# Side-chain swaps in a minibinder against an Elysia Band 7 domain protein

The site on this Band 7 domain-containing protein from Elysia mixes exposed hydrophobic side chains with charged and polar ones, spread over helices, strands and a loop. A binder has to cover greasy surface without leaving the neighbouring polar groups cut off from water or a hydrogen-bond partner.

Target sequence: MGFETCGPDEVLVVSGCCHEHSRFISNGRVFVWPSIQQVQRLPANLMTLSVENLKAHSKNGIQVSVLGVAEVKICKNVQDILRVAAENCLGKTEEQIGNILREIVQGHQRAVIGAMNIEDIYCDRKKFSLAVFEQASNDVINMGFQLVSFKVENVLDEEGYLMARKAERARNEATQH

Starting binder: PSDDEEENLYMFQFNIKQYEKLMQKLIDKKWPKASPEEQEELLKNYEESMEDIKASLYKQFFN

Folding the sequences together gives this model.
């Protein structure tokens, strides 16, 4: 234990009995008294999370699949918020923390899918992405993290609804003459 | 961040409001048990923290 070091990609949390009195070390060295103090490492790097919702139903009842990407990071510049993150991440690996955050964003993405028509989800991806960002940011911030970005990578119209509607409209226009 | 300046301004302001809510919640936990001197320190810490948050968010959305 003794001397502990950390780079810019993590924050050391040094505590004796509870996190309210914890010290936070970023990019430096600290001596940790063996058997008296505890050290916990929090990831400070940007975490990229794949957020999938497969075969979800839009507001108008059409099956759509959405692949989004969220970028999150810990808010290391404010100790009160960093303490919130330390409390929520106690005893968890970076993978486990990432999974919790991914599930938060995934739940909000599914809720937004159900609140929008498939036409808007497919054609107005900025509106969709902003809605997910707004709804997810509150829960991510309450965990002590920052939602840096959310972007839609892919939207799949599982039923071919949009193409079927386009073909029907073209056929109707052709028969009016 | 996006390429749309209006969207970035909206997201910036939205996040500031969410952090204000979180910081207020943290103060509310401590306020009833705090002495007058501790209450003054909580308000000072809130102001300093919100300045740091705004600076970080500004860099994220406009830098």
């Amino acid at each position: 234990m003794g001397f502990e070091t950390c780079g810019p990609d993590e924050v050391l949390v040094v505590s004796g009995c509870c996190h309210e009195h914890s010290r936070f070390i970023s990019n430096g060295r600290v001596f940790v008294w063996p058997s008296i103090q505890q050290v916990q490492r929090l990831p400070a790097n940007l975490m990229t999370l794949s957020v999938e919702n497969l075969k979800a139903h839009s507001k108008n009842g059409i099956q759509v699949s959405v692949l989004g990407v969220a970028e999150v990071k810990i808010c290391k510049n404010v100790q009160d918020i960093l303490r919130v993150a330390a409390e929520n991440c106690l005893g968890k690996t970076e993978e486990q923390i990432g999974n919790i955050l991914r599930e938060i964003v995934q739940g909000h993405q599914r809720a937004v899918i159900g609140a929008m028509n498939i036409e808007d989800i497919y054609c107005d991806r900025k509106k969709f992405s902003l809605a997910v960002f707004e709804q997810a940011s509150n829960d991510v911030i309450n965990m002590g993290f920052q939602l840096v970005s959310f972007k839609v990578e892919n939207v799949l119209d599982e039923e071919g609804y949009l193409m079927a509607r386009k073909a029907e409209r073209a056929r109707n226009e052709a028969t009016q003459h | 961040p996006s390429d749309d300046e209006e969207e970035n301004l909206y997201m910036f302001q939205f996040n500031i409001k969410q952090y204000e809510k979180l910081m207020q919640k943290l103060i509310d936990k401590k306020w009833p048990k705090a002495s007058p001197e501790e209450q003054e320190e909580l308000l000072k810490n809130y102001e300093e923290s919100m300045e740091d948050i705004k600076a970080s968010l500004y860099k994220q959305f406009f830098n």

All structures and binding effects here are computed, and would take experiments to confirm. Each design is made from the baseline, the best binder so far, and its swaps carry forward only if it becomes the new baseline. Swaps are always in the 63-residue binder, and residues numbered above 63 belong to the target.

## Proline 1 to valine and leucine 22 to tyrosine

With valine at 1 and tyrosine at 22, the design is predicted to bind far worse. The binder's N-terminus lets go of target Val148. Tyr22, in helix 1, still lies against target Ile81 and Ile141, but nearby Tyr19 loses its hydrogen bond to the Phe145 backbone. The larger ring may crowd this patch, though either swap could be responsible.

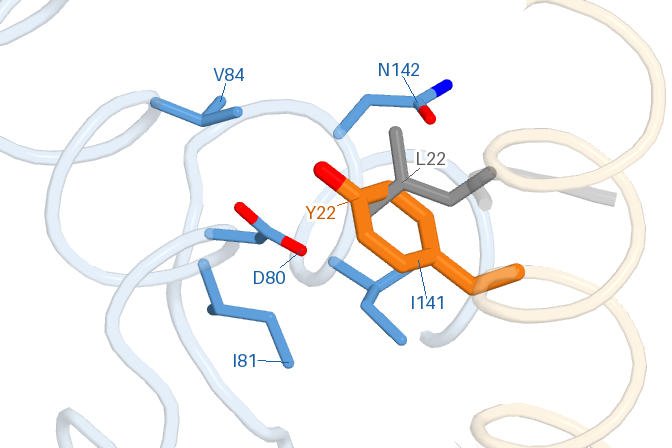
Leucine 22 to tyrosine, with the old side chain gray, the new one orange and target residues, including Ile81 and Ile141, blue. Throughout, dashed lines are the polar contacts of just the one model drawn; some don't hold up in repeat predictions, and the text doesn't count them.

## Leucine 26 to tyrosine

Tyrosine at 26 is predicted to be severely damaging. The helix 1 leucine rests against target Asp80 and Val84, whereas the variant cannot be placed reliably on the target. A bulky phenol may simply not fit here.

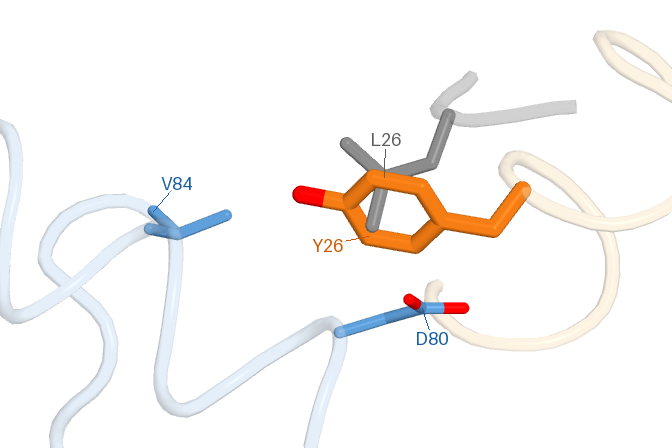
Leucine 26 to tyrosine, beside target Asp80 and Val84.

## Tyrosine 19 to methionine

The modelled interaction gets much weaker with methionine at 19. Tyrosine reaches from helix 1 across target Ile81 and Ile141 and hydrogen-bonds to the Phe145 backbone. Methionine touches Ile141 and Gln146 but gives up both Ile81 and that bond, suggesting that a flexible thioether is a poor substitute for the broad, hydroxyl-tipped ring.

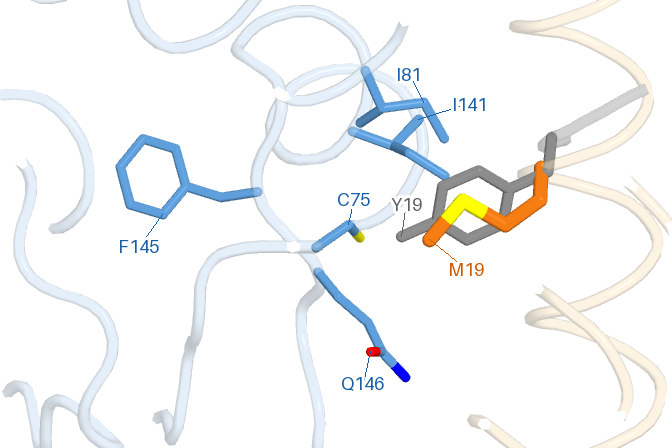
Tyrosine 19 to methionine, among target Ile81, Ile141, Phe145 and Gln146.

## Phenylalanine 14 to lysine

Lysine at 14 is predicted to be advantageous, and this design becomes the baseline. Phenylalanine sets a nonpolar ring on helix 1 against the acidic target residue Glu134. Lysine keeps that contact and adds a salt bridge, a plausible source of the gain. Binder Met11 also reaches Glu134, and Gln18 meets Ser137.

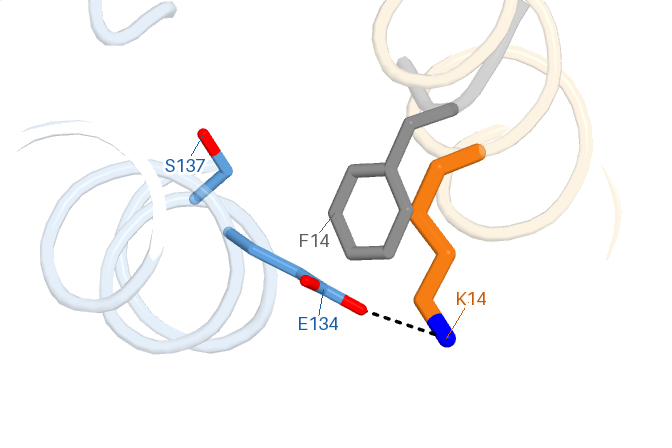
Phenylalanine 14 to lysine, near target Glu134 and Ser137.

## Glutamine 18 to aspartate and phenylalanine 61 to tyrosine

Aspartate at 18 and tyrosine at 61 together make the modelled interaction stronger, and both join Lys14 in the baseline. Gln18 hydrogen-bonds to the backbone of target Glu134; the shorter aspartate instead bonds to Ser137 and to both side chain and backbone of Asn138, while staying against Ile141.

On helix 2, position 61 trades contact with target Phe133 for hydrogen bonds to Gln146 and the Val148 backbone. Binder Pro1 and Ser2 engage Val148 and Lys151, although Lys14 loses its salt bridge. Both swaps plausibly improve polar pairing, and their contributions cannot be separated.

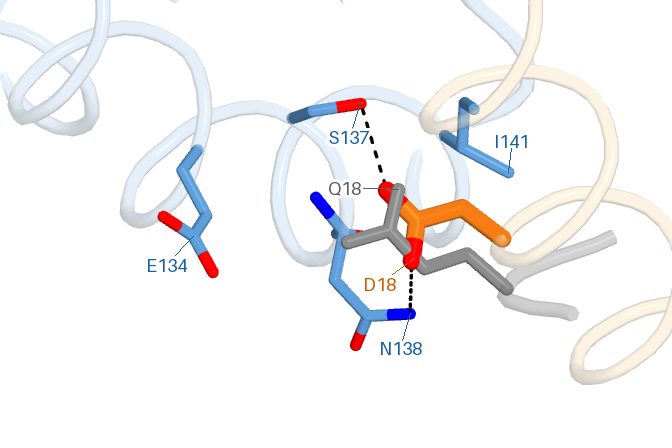
Glutamine 18 to aspartate, facing target Glu134, Ser137, Asn138 and Ile141.

## Tyrosine 10 to arginine and methionine 23 to leucine

These helix 1 swaps are predicted to be tolerated, leaving the baseline unchanged. Arg10 stays against target Leu130 and replaces tyrosine's hydrogen bond to Glu134 with a salt bridge. Leu23 covers Ile81 as methionine does. Each appears to do its predecessor's job, and a new salt bridge need not bring a net gain.

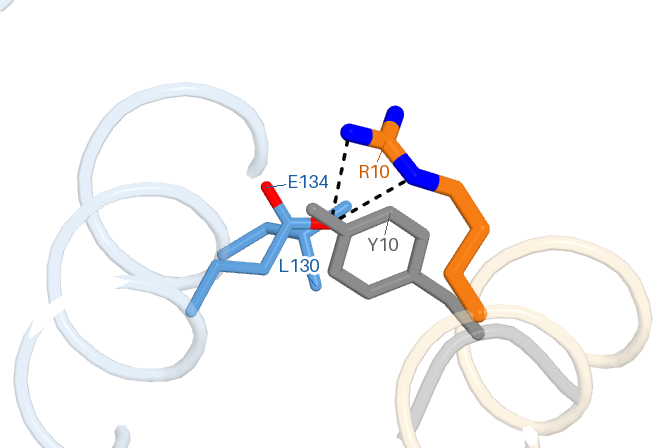
Tyrosine 10 to arginine, beside target Leu130 and Glu134.

## Serine 49 to asparagine and aspartate 52 to isoleucine

This pair on helix 2 is far inferior by the score. Ser49 sits against target Val78, which the larger asparagine only grazes, while position 52 exchanges a glancing contact with Asn77 for one with Gln146. The binder shifts and loses N-terminal contacts, perhaps because the new side chains alter how helix 2 seats.

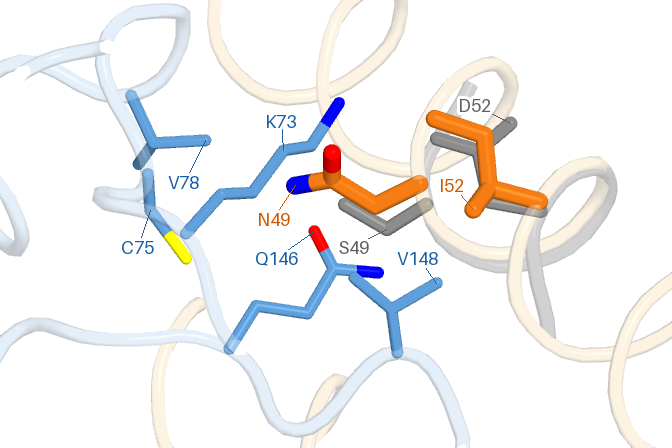
Serine 49 to asparagine and aspartate 52 to isoleucine near target Val78 and Gln146, with the old binder laid onto the new pose.

## Aspartate 18 to glutamate

The glutamate variant is predicted to bind much worse. Aspartate's hydrogen bonds to target Ser137 and Asn138 give way to an uncertain binding arrangement. Since the charge is unchanged, the likely problem is reach: an extra methylene could push the carboxylate past its partners.

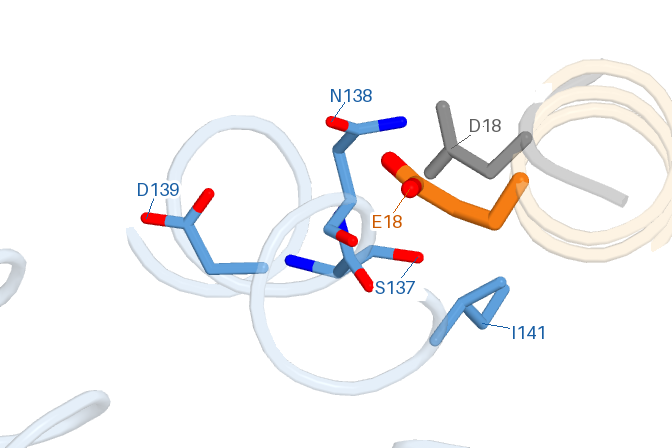
Aspartate 18 to glutamate, overlaid on the earlier pose near target Ser137, Asn138 and Ile141.

## Aspartate 4 to glutamate and leucine 26 to glutamine

Together these swaps are predicted to be highly damaging, and no dependable complex emerges. In the baseline, Asp4 in the N-terminal loop forms a salt bridge with target Lys126, and Leu26 covers Asp80 and Val84. A polar amide may suit Val84 poorly, but the longer acid could also contribute.

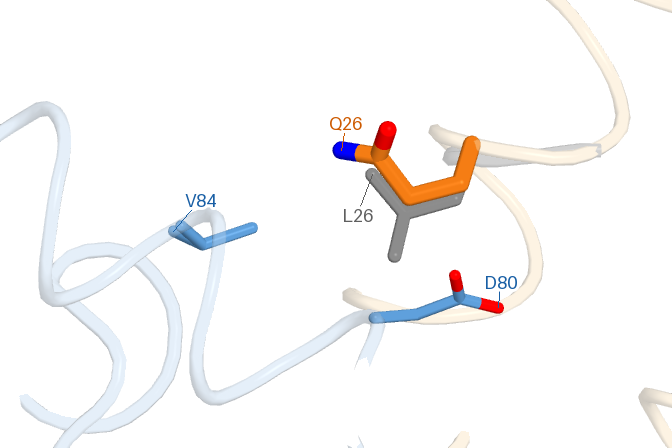
Leucine 26 to glutamine, superimposed on the earlier pose beside target Asp80 and Val84.

## Asparagine 15 to leucine and phenylalanine 62 to leucine

The two leucines leave the modelled interaction about as strong, and neither is kept. Position 15 on helix 1 gives up a hydrogen bond to target Ser137, retains Gln146 and gains nonpolar contact with Phe133, possibly an even trade. Position 62 on helix 2 has no lasting target contact in either form.

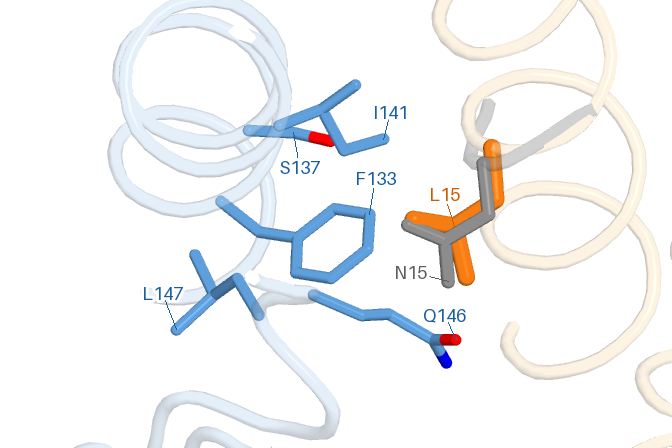
Asparagine 15 to leucine, among target Phe133, Ser137 and Gln146.

## Proline 1 to phenylalanine and tyrosine 19 to arginine

Predicted binding is far worse with this pair, and the binder's placement becomes unclear. Pro1 normally touches target Val148, while Tyr19 covers Ile81 and Ile141. Putting a charge between those isoleucines is probably costly, although the terminal swap prevents a firm attribution.

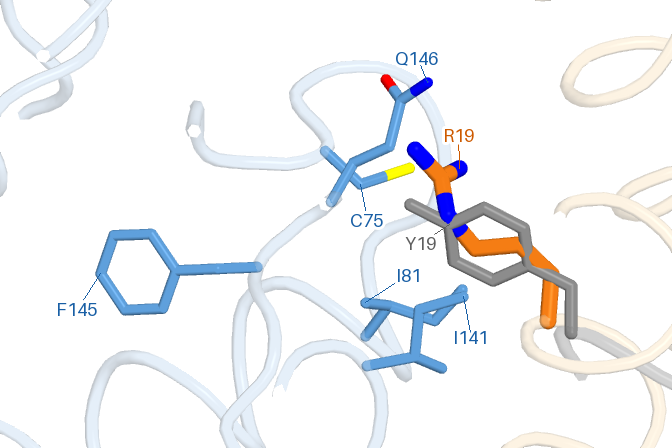
Tyrosine 19 to arginine, laid onto the earlier pose near target Ile81, Ile141 and Phe145.

## Aspartate 4 to glutamine and lysine 14 to valine

By the score this design is level with the baseline, which stays. Gln4 loses the salt bridge to target Lys126, but binder Asp3 takes it over. Val14 keeps contact with Phe133 and Glu134 while dropping Ser137 and a backbone hydrogen bond. A positive charge at 14 therefore seems dispensable in this setting.

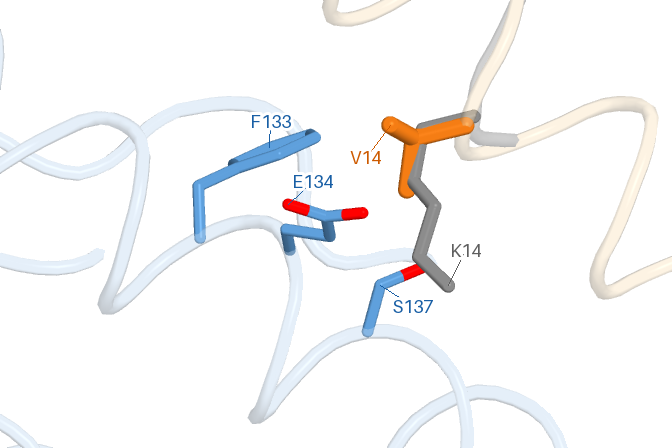
Lysine 14 to valine, facing target Phe133, Glu134 and Ser137.

## Methionine 11 to leucine and aspartate 18 to lysine

The modelled interaction gets far weaker with these swaps, and the binder finds no well-defined position. Met11 on helix 1 ordinarily lies against target Phe133 and Ser149, where branched leucine may fit differently. Lysine at 18 reverses the charge and cannot accept hydrogen bonds from Ser137 and Asn138. Either change could matter.

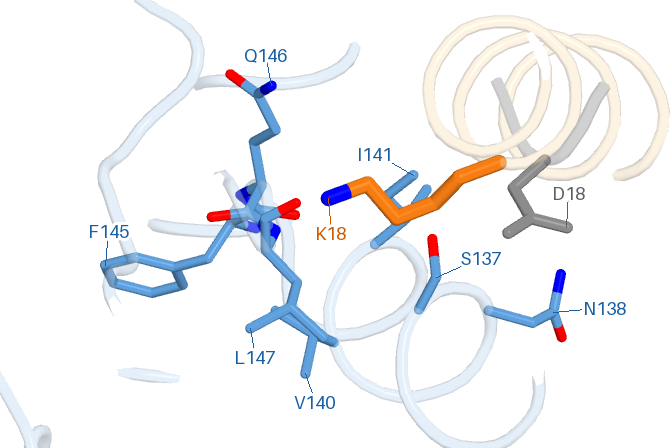
Aspartate 18 to lysine, overlaid on the earlier pose by target Ser137, Asn138 and Ile141.

## Methionine 11 to alanine and isoleucine 53 to glycine

Trimming both side chains is predicted to be very damaging, leaving no trustworthy model of the complex. The swaps remove nonpolar bulk that meets target Phe133 and Ser149 from position 11 and Val78 from position 53. Glycine may also destabilize helix 2.

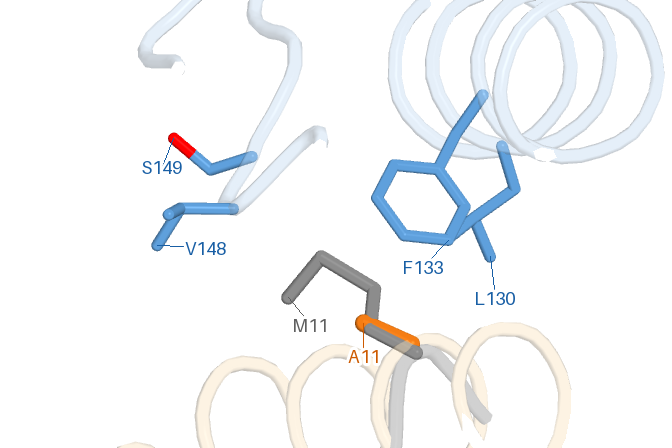
Methionine 11 to alanine, placed on the earlier pose near target Leu130, Phe133 and Ser149.

## Proline 1 to threonine and glutamine 60 to arginine

Threonine at 1 with arginine at 60 is much inferior by the score. On helix 2, arginine keeps contact with target Val148 but forfeits glutamine's hydrogen bond to Gln146 and brings a positive charge close to Lys73. Repulsion is a reasonable explanation, though Thr1 also loses proline's hold on Val148.

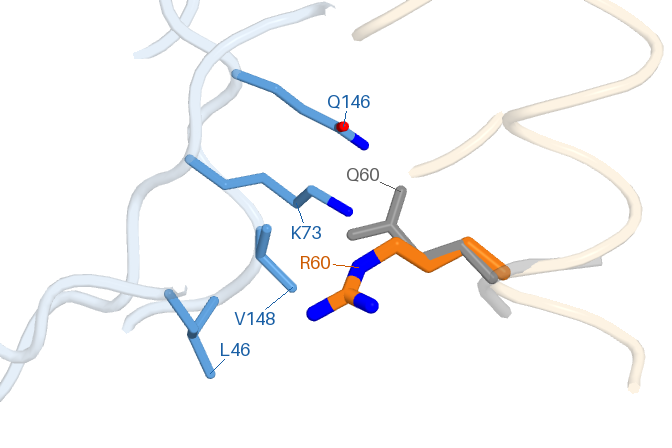
Glutamine 60 to arginine, beside target Lys73, Gln146 and Val148.

## Glutamate 7 to proline and aspartate 18 to methionine

This combination is predicted to bind far worse. Glu7 touches target Lys126 and Leu130 and forms a salt bridge with Lys151; proline keeps none of this and may distort helix 1. Met18 still lies against Ser137, Asn138 and Ile141 but lacks aspartate's hydrogen bonds. Lost polar pairing at either position could explain the drop.

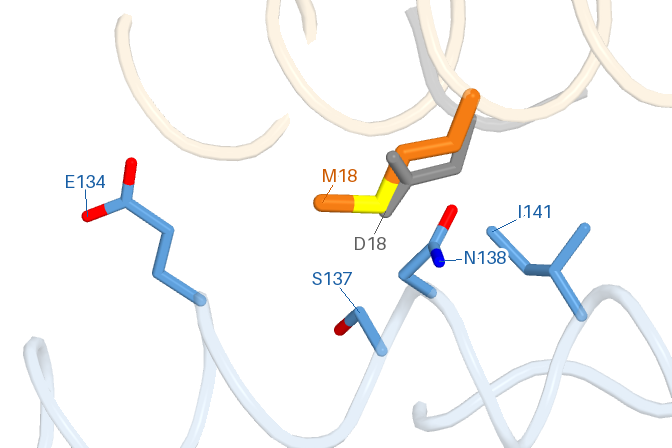
Aspartate 18 to methionine, facing target Glu134, Ser137, Asn138 and Ile141.

## Lysine 25 to arginine

Arginine at 25 is predicted to be tolerated, without displacing the baseline. Lysine on helix 1 only brushes target Asn142, whereas arginine hydrogen-bonds to it. Binder Ser2 and Glu7 meanwhile lose their polar links to Lys151, which may offset the new bond.

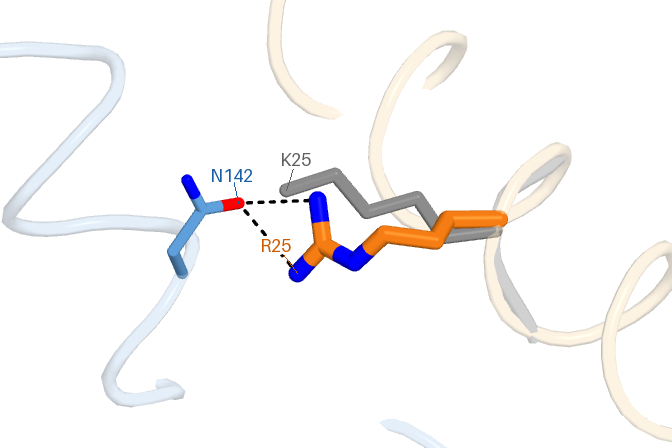
Lysine 25 to arginine, next to target Asn142.

## Leucine 26 to alanine

Alanine at 26 makes the modelled interaction much weaker, and the binding geometry is left unresolved. A methyl group probably cannot span the gap to target Asp80 and Val84. Since tyrosine also fares badly, the position appears to need a nonpolar side chain of about leucine's size.

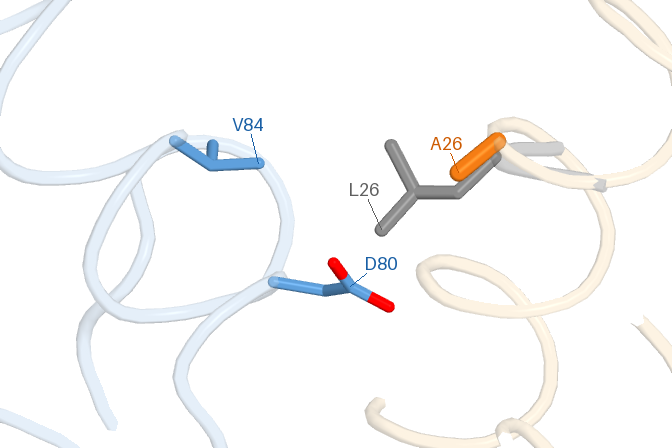
Leucine 26 to alanine, superimposed on the earlier pose by target Asp80 and Val84.

## Lysine 30 to serine and isoleucine 53 to leucine

These swaps are predicted to be strongly damaging, with no reliable placement of the binder. Lys30 on helix 1 scarcely reaches target Asp80, and Ile53 rests on Val78. Branching at 53 might matter, but these contacts do not readily explain so large a loss.

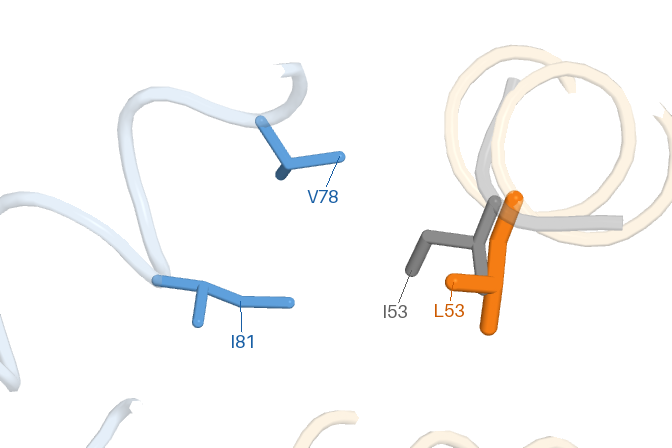
Isoleucine 53 to leucine, laid onto the earlier pose near target Val78 and Ile81.

## The resulting binder and what the target favors

The best design combines phenylalanine 14 to lysine, glutamine 18 to aspartate and phenylalanine 61 to tyrosine. It is predicted to bind far better than the starting binder, with a confidently modelled interface.

Final sequence: PSDDEEENLYMFQKNIKDYEKLMQKLIDKKWPKASPEEQEELLKNYEESMEDIKASLYKQYFN

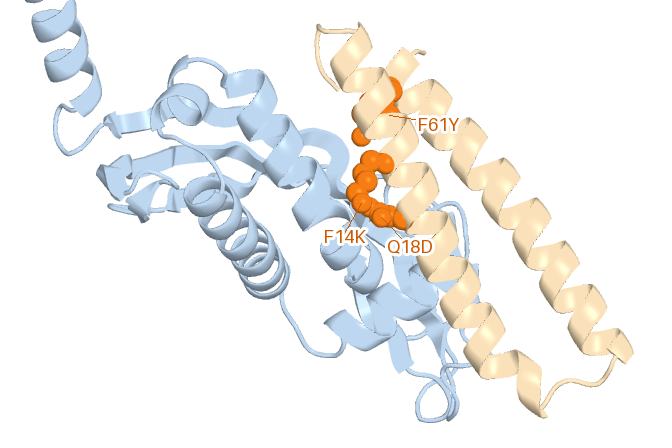
The whole final complex, with the target pale blue, the binder pale orange and the side chains that differ from the start as orange spheres.

The predictions favor a hydrophobic strip on helix 1, with Tyr19, Leu22, Met23 and Leu26 covering target Ile81, Val84 and Ile141. Beside it they favor a short hydrogen-bond acceptor, Asp18, for Ser137 and Asn138, and lysine over phenylalanine at 14, facing Glu134. Met11 supplies nonpolar contact with Phe133, and acids near the N-terminus pair with Lys126 and Lys151. On helix 2, the favored arrangement sets small Ser49 and nonpolar Ile53 against Val78, with neutral, hydrogen-bonding Gln60 and Tyr61 at Gln146 and Val148, though that evidence comes from paired swaps.

Binder positions 4, 10, 14, 15, 23, 25 and 62 accept at least one alternative with little predicted change. The clearest things to avoid are lengthening Asp18 to glutamate, replacing Tyr19 with methionine, and making Leu26 much larger or smaller. Paired swaps also argue, less directly, against positive charge at 18, 19 or 60 and against stripping the side chains from 11 and 53.